# Editing a nanobody against a DUF2442 domain-containing protein

Target, a DUF2442 domain-containing protein from Bacillota (possibly one domain of it): MEGRPITKVEPMENGMLQVTFDTGNFVTVDMKPRFTGFRFGALQHSDIWNSADTDGSFVHWYKSGCPAPVAELAYDEIMKMTLGKSY

Starting nanobody binder, numbered sequentially like the target: QVQLVESGGGLVQAEGSLRLSCLVSGDLFSNFGMGWYRQAPGKQREFVARITSNGATNYADSVRGRFTISKDNSKKTLYLQMGSLQPEDTAVYYCRLYTPDGYWGQGTQVTVSS

Predicted starting complex, target first:
């Protein structure tokens, strides 16, 4: 009910995002291909990229001066991205 | 159960400084981001500053350069160092822990006289 499957997020170099789960396992998601789209294009800016944080269910990114996230990525989307890349 | 308790507010002259503290009880402090918000009488609560779990900071334009957010994980305490205070900074200041449920403190009053 109040599960928090994401326990840590670390923005890394070259658009790599390490996401750690409540099991202790982690995945590394390559976000760089998504920087050309409008949804994640703001992540090209290092100050926004390095703002990655989690509330336990989402990864959020923030732009300076803006209270709301400029991009977000849900736990379920991370799972789909990692499973979809297995091919 | 998580509780957030703000302190350090008070009355200060314009151009003065204050440091607010937010003590977090419970076990969620180190893994989540935190922030400060404020609400003046008759106005909506507004964002002031945020610090991520990895230490990245973000500020409202109205406070950038004057306020500094920081945290001490060993004391489970969030700080807001406020400098160059102006009467428009007068408000109740609230800390927040960024979880899906969201936790807020009870607030601390800051009053800046001209």

All structures and binding outcomes were computed predictions, not measurements.

## Trial 1: arginine 50 to isoleucine, aspartate 101 to arginine

The starting binder had no reliable pose, so its Arg50 (CDR2) and Asp101 (CDR3) had no assignable contacts. Swapping in isoleucine and arginine was predicted to leave a weaker binder. The variant could not be placed reliably either, so no contact explained the loss.

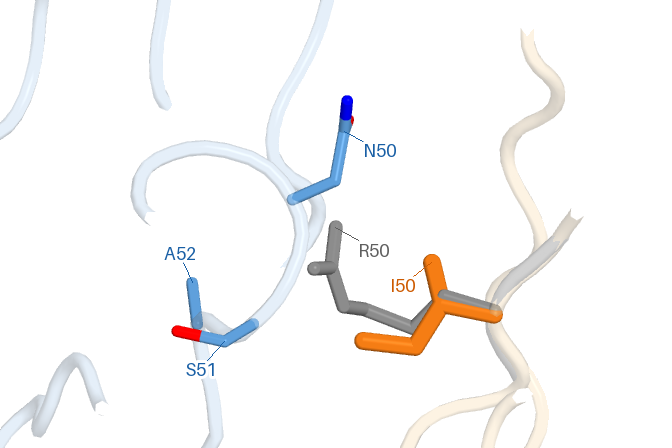
Arginine 50 to isoleucine near target Asn50, Ser51 and Ala52, with the old binder laid onto the new pose (old side chain gray, new orange, target blue). Each close-up shows one of several predicted models, with close polar atoms joined by dashes; the discussion ignores those that don't recur across predictions.

## Trial 2: serine 53 to arginine, alanine 56 to tyrosine

Binder Ser53 and Ala56, both in CDR2, had no known partners. Arginine and tyrosine were tried; binding dropped, per the model. The pose stayed uncertain, and neither larger side chain could be singled out.

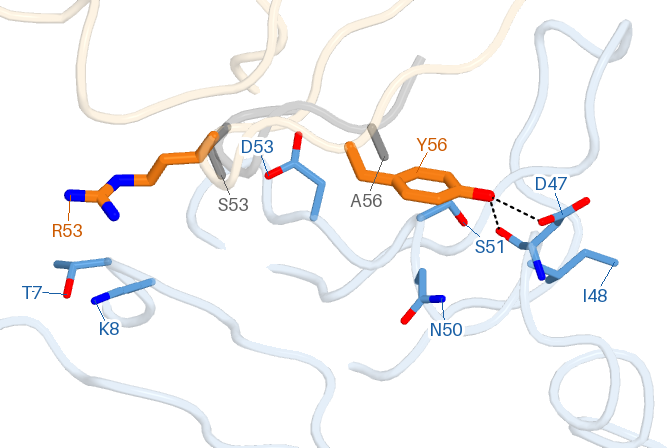
Serine 53 to arginine and alanine 56 to tyrosine, with target Thr7, Lys8, Asp47 and Asp53.

## Trial 3: phenylalanine 32 to aspartate

Binder Phe32 in CDR1 likewise had no defined contacts. With aspartate there, predicted binding was poorer. Trading an aromatic ring for a charge may have removed useful nonpolar surface, but no dependable pose emerged to show it.

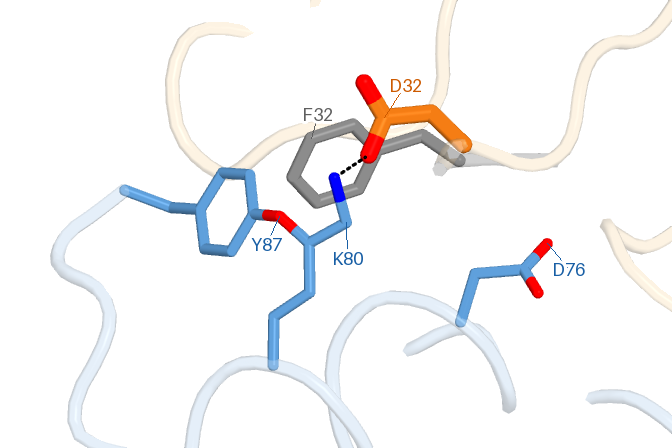
Phenylalanine 32 to aspartate near target Asp76, Lys80 and Tyr87, with the old binder laid onto the new pose.

## Trial 4: serine 53 to glutamine, threonine 99 to serine

Neither binder Ser53 nor Thr99 (CDR3) had an established partner. When glutamine and serine were introduced, contact with the target was expected to strengthen, and the variant became the parent sequence, the base for further edits.

A credible pose appeared. Binder Gln53 hydrogen-bonded to the backbone of target Thr7 and Val9, lay against target Lys8, and bonded through its own backbone to target Asp53. Binder Ser99 only grazed target Asp55. Glutamine's reach and neutral amide plausibly suited the exposed backbone, although the two edits were not separated.

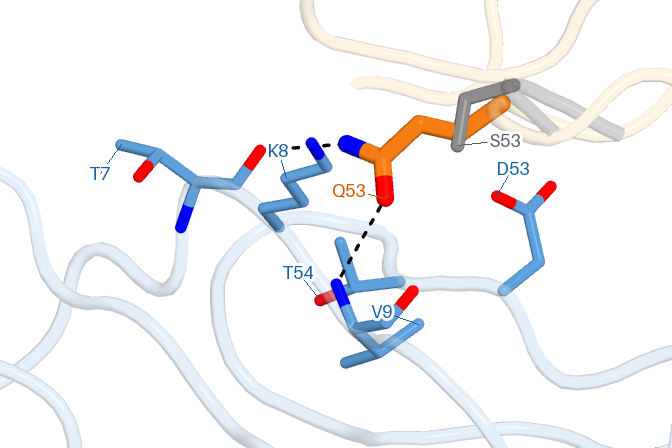
Serine 53 to glutamine, with target Thr7, Lys8, Val9 and Asp53.

## Trial 5: leucine 28 to threonine

Binder Leu28 in CDR1 made no consistent target contact. Swapping in threonine was predicted to give a stronger binder, and the edit was kept. Thr28 had no consistent partner either, so contacts did not explain the gain; an effect on loop shape was one possibility.

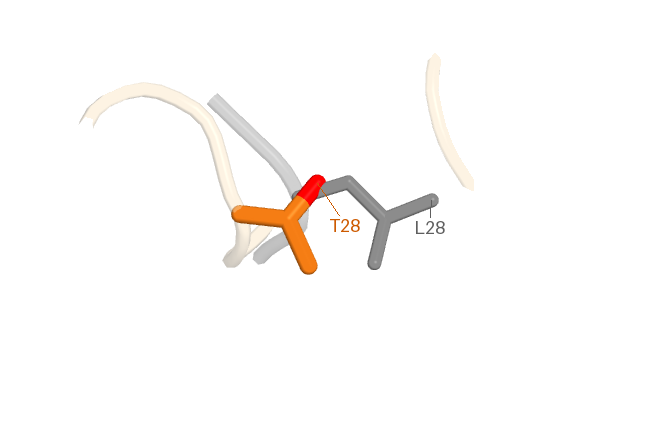
Leucine 28 to threonine, with no target residue close enough to draw.

## Trial 6: glycine 33 to arginine

Binder Gly33 in CDR1 lightly touched target Asp53. Arginine was tried; modelled binding dropped sharply. The pose became unreliable. Although a positive charge could in principle pair with that aspartate, the position probably lacked room or needed glycine's backbone freedom.

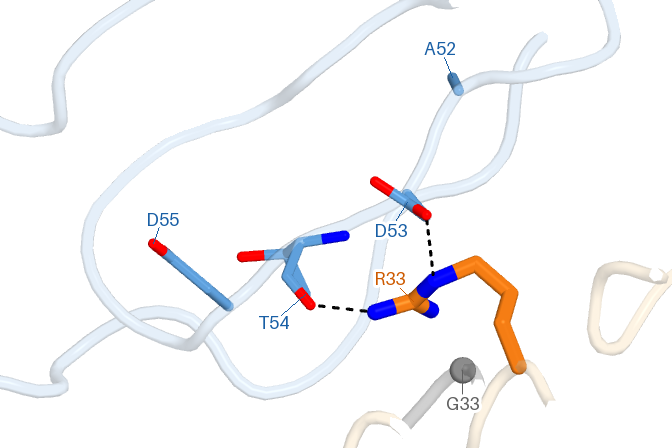
Glycine 33 to arginine, with target Ala52, Asp53, Thr54 and Asp55.

## Trial 7: asparagine 31 to aspartate, tyrosine 98 to phenylalanine

Binder Asn31 (CDR1) brushed target Thr7, and binder Tyr98 (CDR3) brushed target Thr54 and Asp55. With both edits made, binding was predicted to be much poorer.

Binder Asp31 formed a salt bridge with target Arg4, binder Phe32 gained packing against that arginine, and binder Phe98 kept the tyrosine's light contacts. These contacts did not explain the loss, and they showed that a new salt bridge need not improve a design.

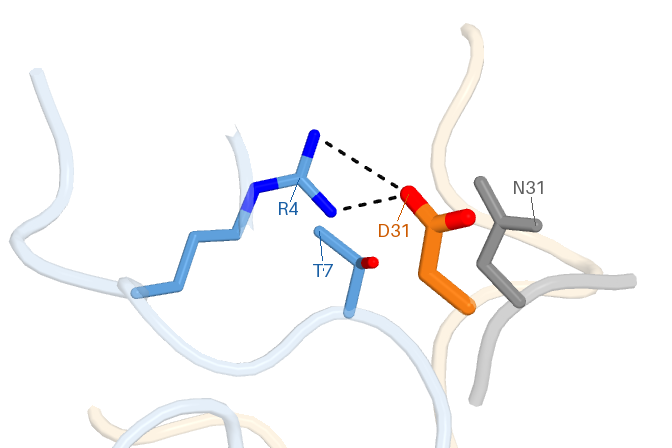
Asparagine 31 to aspartate, with target Arg4 and Thr7.

## Trial 8: arginine 50 to tyrosine, asparagine 54 to aspartate

Binder Arg50 rested against target Tyr62 and hydrogen-bonded to the backbone of target Pro67. Binder Asn54, also in CDR2, bonded to the backbone of target Val9. When both edits were applied, binding was expected to weaken greatly.

No trustworthy pose remained. Tyrosine may have failed to reproduce arginine's hydrogen bond, while aspartate lacked asparagine's donor group; either could have mattered.

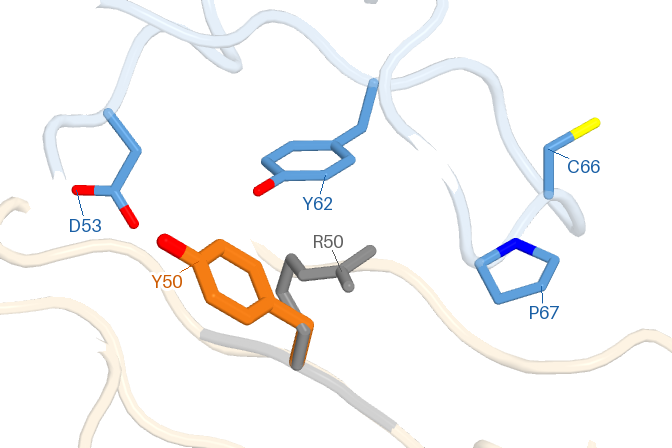
Arginine 50 to tyrosine, overlaid on the parent sequence's pose, with target Asp53, Tyr62, Cys66 and Pro67.

## Trial 9: arginine 50 to isoleucine

Binder Arg50, the partner of target Tyr62 and Pro67, was now changed alone. Swapping in isoleucine was predicted to leave a far weaker binder. The model lost confidence in the placement, probably because a short hydrocarbon side chain could supply neither arginine's reach nor its hydrogen bond.

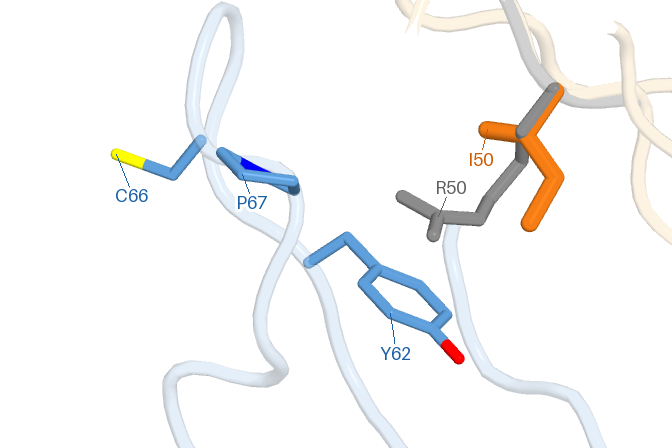
Arginine 50 to isoleucine, overlaid on the parent sequence's pose, with target Tyr62, Cys66 and Pro67.

## Trial 10: serine 99 to asparagine

Binder Ser99 grazed target Asp55. Asparagine was tried; binding held about steady, per the model, and the parent sequence kept serine. Asn99 made the same marginal contact, suggesting that its amide found nothing more to engage.

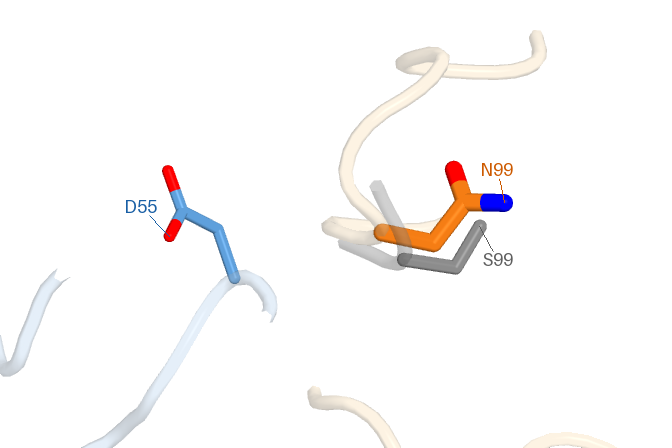
Serine 99 to asparagine, with target Asp55.

## Trial 11: tyrosine 59 to histidine, tyrosine 98 to arginine

Binder Tyr59 (CDR2) shared a backbone-to-backbone hydrogen bond with target Gly65, while binder Tyr98 skimmed target Thr54 and Asp55. With histidine and arginine in place, predicted binding was much poorer.

The pose became uncertain. The old contacts offered little explanation, since histidine could in principle have kept a backbone bond and position 98 had made only faint contact.

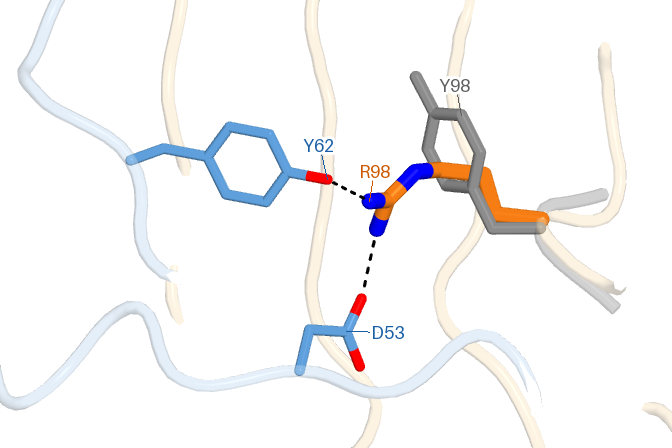
Tyrosine 98 to arginine, with target Asp53 and Tyr62.

## Trial 12: asparagine 31 to leucine, alanine 56 to serine

Binder Asn31 just reached target Thr7, and binder Ala56 just reached target Asn50 and Ser51. When leucine and serine were introduced, binding was expected to weaken markedly.

Binder Leu31 still brushed target Thr7, and binder Ser56 settled against target Ser51. These small changes did not account for the drop, though losing the amide at position 31 may have contributed.

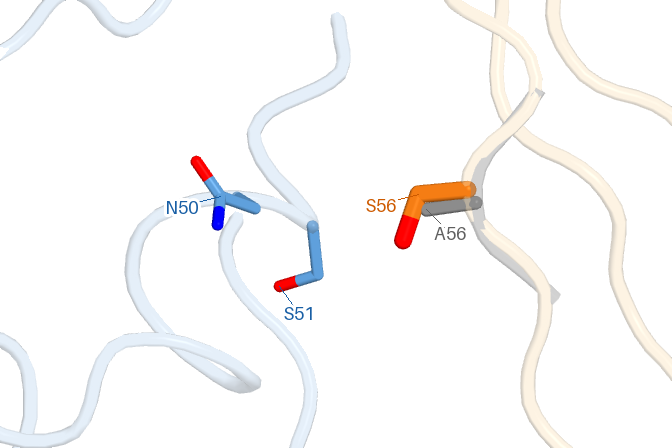
Alanine 56 to serine, with target Asn50 and Ser51.

## Trial 13: asparagine 31 to leucine, asparagine 58 to tryptophan

Binder Asn31 grazed target Thr7, and binder Asn58 (CDR2) hydrogen-bonded to the backbone of target Gly65 and Cys66. Swapping in leucine and tryptophan was predicted to give a far weaker binder.

The variant had no dependable placement. A bulky indole seemed unlikely to replace the amide's bonds, but leucine 31 had also featured in the preceding loss, so the cause stayed unresolved.

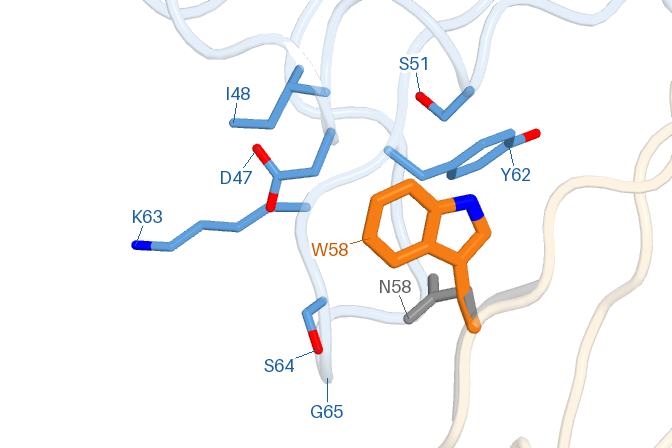
Asparagine 58 to tryptophan, overlaid on the parent sequence's pose, with target Tyr62, Lys63, Ser64 and Gly65.

## Trial 14: glycine 33 to alanine, arginine 50 to lysine

Binder Gly33 skimmed target Asp53, and binder Arg50 engaged target Tyr62 and Pro67. Alanine and lysine were tried; binding fell steeply, per the model.

The pose was no longer reliable. Perhaps even a methyl group crowded position 33, or lysine's charge could not substitute for arginine's flat guanidinium group. The paired edits could not distinguish these explanations.

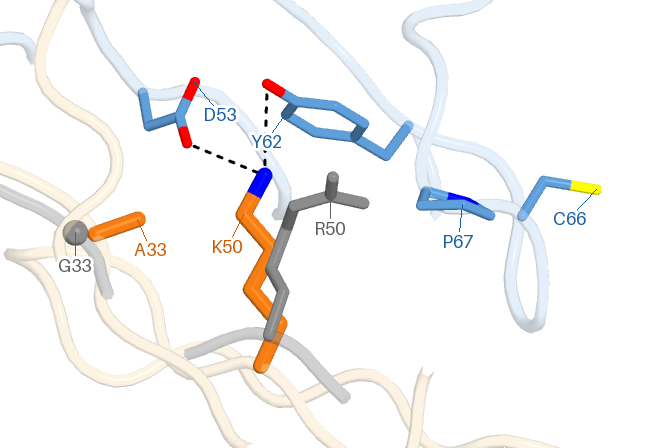
Arginine 50 to lysine and glycine 33 to alanine, with target Asp53, Tyr62, Cys66 and Pro67.

## Trial 15: alanine 56 to tyrosine, proline 100 to arginine

Binder Ala56 lightly touched target Asn50 and Ser51, and binder Pro100 (CDR3) sat against target Asp55. With both edits made, binding was predicted to be better, and both entered the parent sequence.

Binder Tyr56 lay across target Asp47, Asn50 and Ser51 and hydrogen-bonded to that aspartate's backbone. Binder Arg100 formed a backbone-to-backbone bond with target Asp55. The ring plausibly covered a helical patch that alanine could scarcely reach, while replacing proline freed a backbone NH. Neither edit was isolated, and tyrosine 56 had accompanied a loss in trial 2, so context apparently mattered.

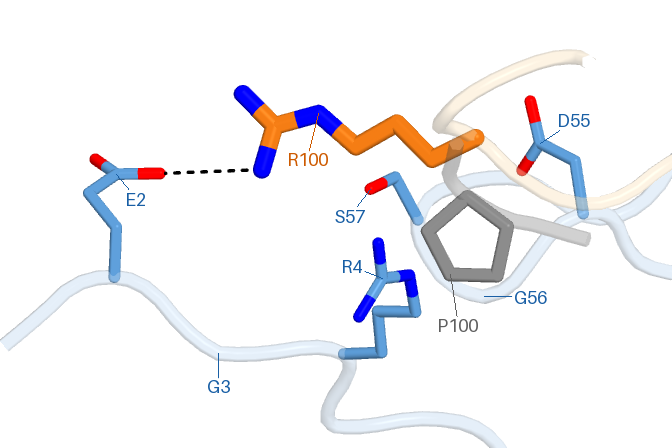
Proline 100 to arginine, with target Arg4, Asp55, Gly56 and Ser57.

## Trial 16: threonine 52 to glycine

Binder Thr52 in CDR2 leaned against target Asp53. When glycine was introduced, binding was expected to persist about unchanged, and the parent sequence kept threonine. Gly52 only grazed that aspartate, suggesting that the packing had contributed little.

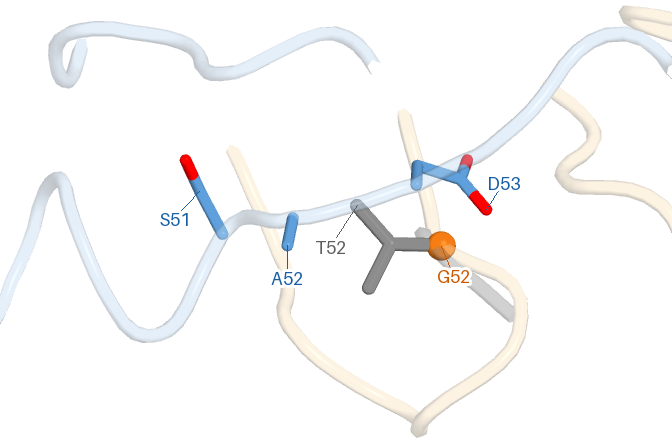
Threonine 52 to glycine, with target Ser51, Ala52 and Asp53.

## Trial 17: glycine 33 to lysine

Binder Gly33 still brushed target Asp53. Swapping in lysine was predicted to leave a much weaker binder. As with the arginine and alanine variants, no secure pose remained, consistent with a position that needed glycine's size or flexibility.

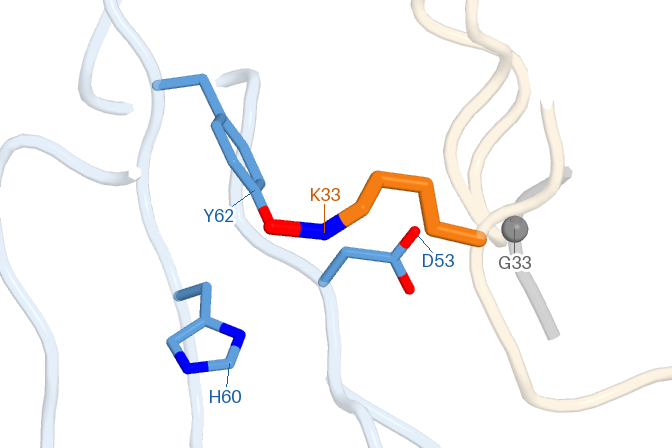
Glycine 33 to lysine, with target Asp53, His60 and Tyr62.

## Trial 18: threonine 52 to glycine, tyrosine 98 to asparagine

Binder Thr52 rested on target Asp53, and binder Tyr98 skimmed target Thr54 and Asp55. Glycine and asparagine were tried; modelled binding held roughly steady, and neither was kept. Both new residues lightly touched the same partners, suggesting that position 98 did not require an aromatic ring.

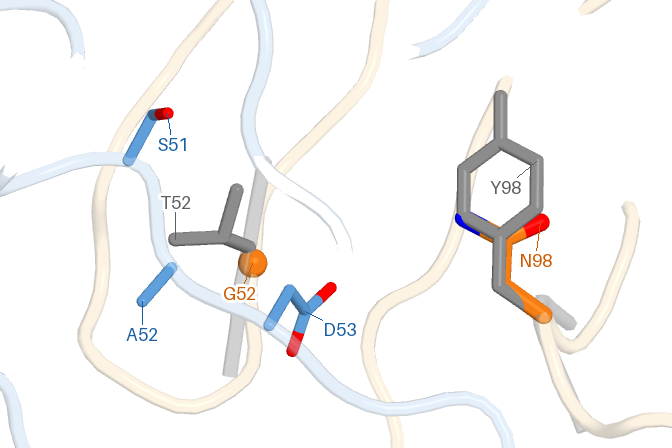
Threonine 52 to glycine and tyrosine 98 to asparagine, with target Ser51, Ala52 and Asp53.

## The final design

The best design came from trial 15: QVQLVESGGGLVQAEGSLRLSCLVSGDTFSNFGMGWYRQAPGKQREFVARITQNGYTNYADSVRGRFTISKDNSKKTLYLQMGSLQPEDTAVYYCRLYSRDGYWGQGTQVTVSS

It carried leucine 28 to threonine, serine 53 to glutamine, alanine 56 to tyrosine, threonine 99 to serine and proline 100 to arginine. Its predicted binding was far better than the starting binder's, with moderate confidence in the interface.

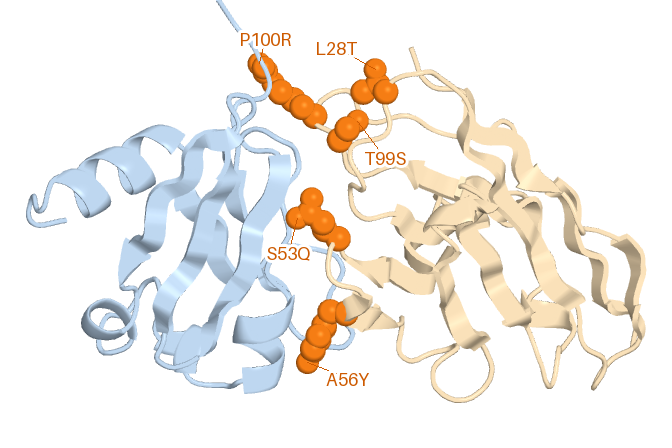
The final complex, with the target pale blue, the binder pale orange and side chains that differ from the start as orange spheres.

## What the predictions favored

The predictions favored a CDR2 whose side chains hydrogen-bonded to the target's backbone: arginine at 50 for target Pro67, amides at 53 and 54 for the target's Thr7–Val9 strand, tyrosine at 56 for target Asp47, and asparagine at 58 for target Gly65 and Cys66. Of these, only position 50 was tested alone.

Around that core, binder Phe32 covered target Thr54 to Gly56, and binder Phe47 met target Pro67. Binder Arg64 hydrogen-bonded to target Ser64, the backbone of binder Arg100 bonded to target Asp55, and binder Asp101 formed a salt bridge with target Arg4. Threonine was preferred to leucine at binder position 28, while positions 52, 98 and 99 tolerated some smaller or polar replacements.

The predictions argued against replacing binder Gly33 or Arg50 and, less certainly because the edits were paired, binder Asn31, Asn54, Asn58 or Tyr59. They gave no support to adding a charge merely because an opposite one lay nearby.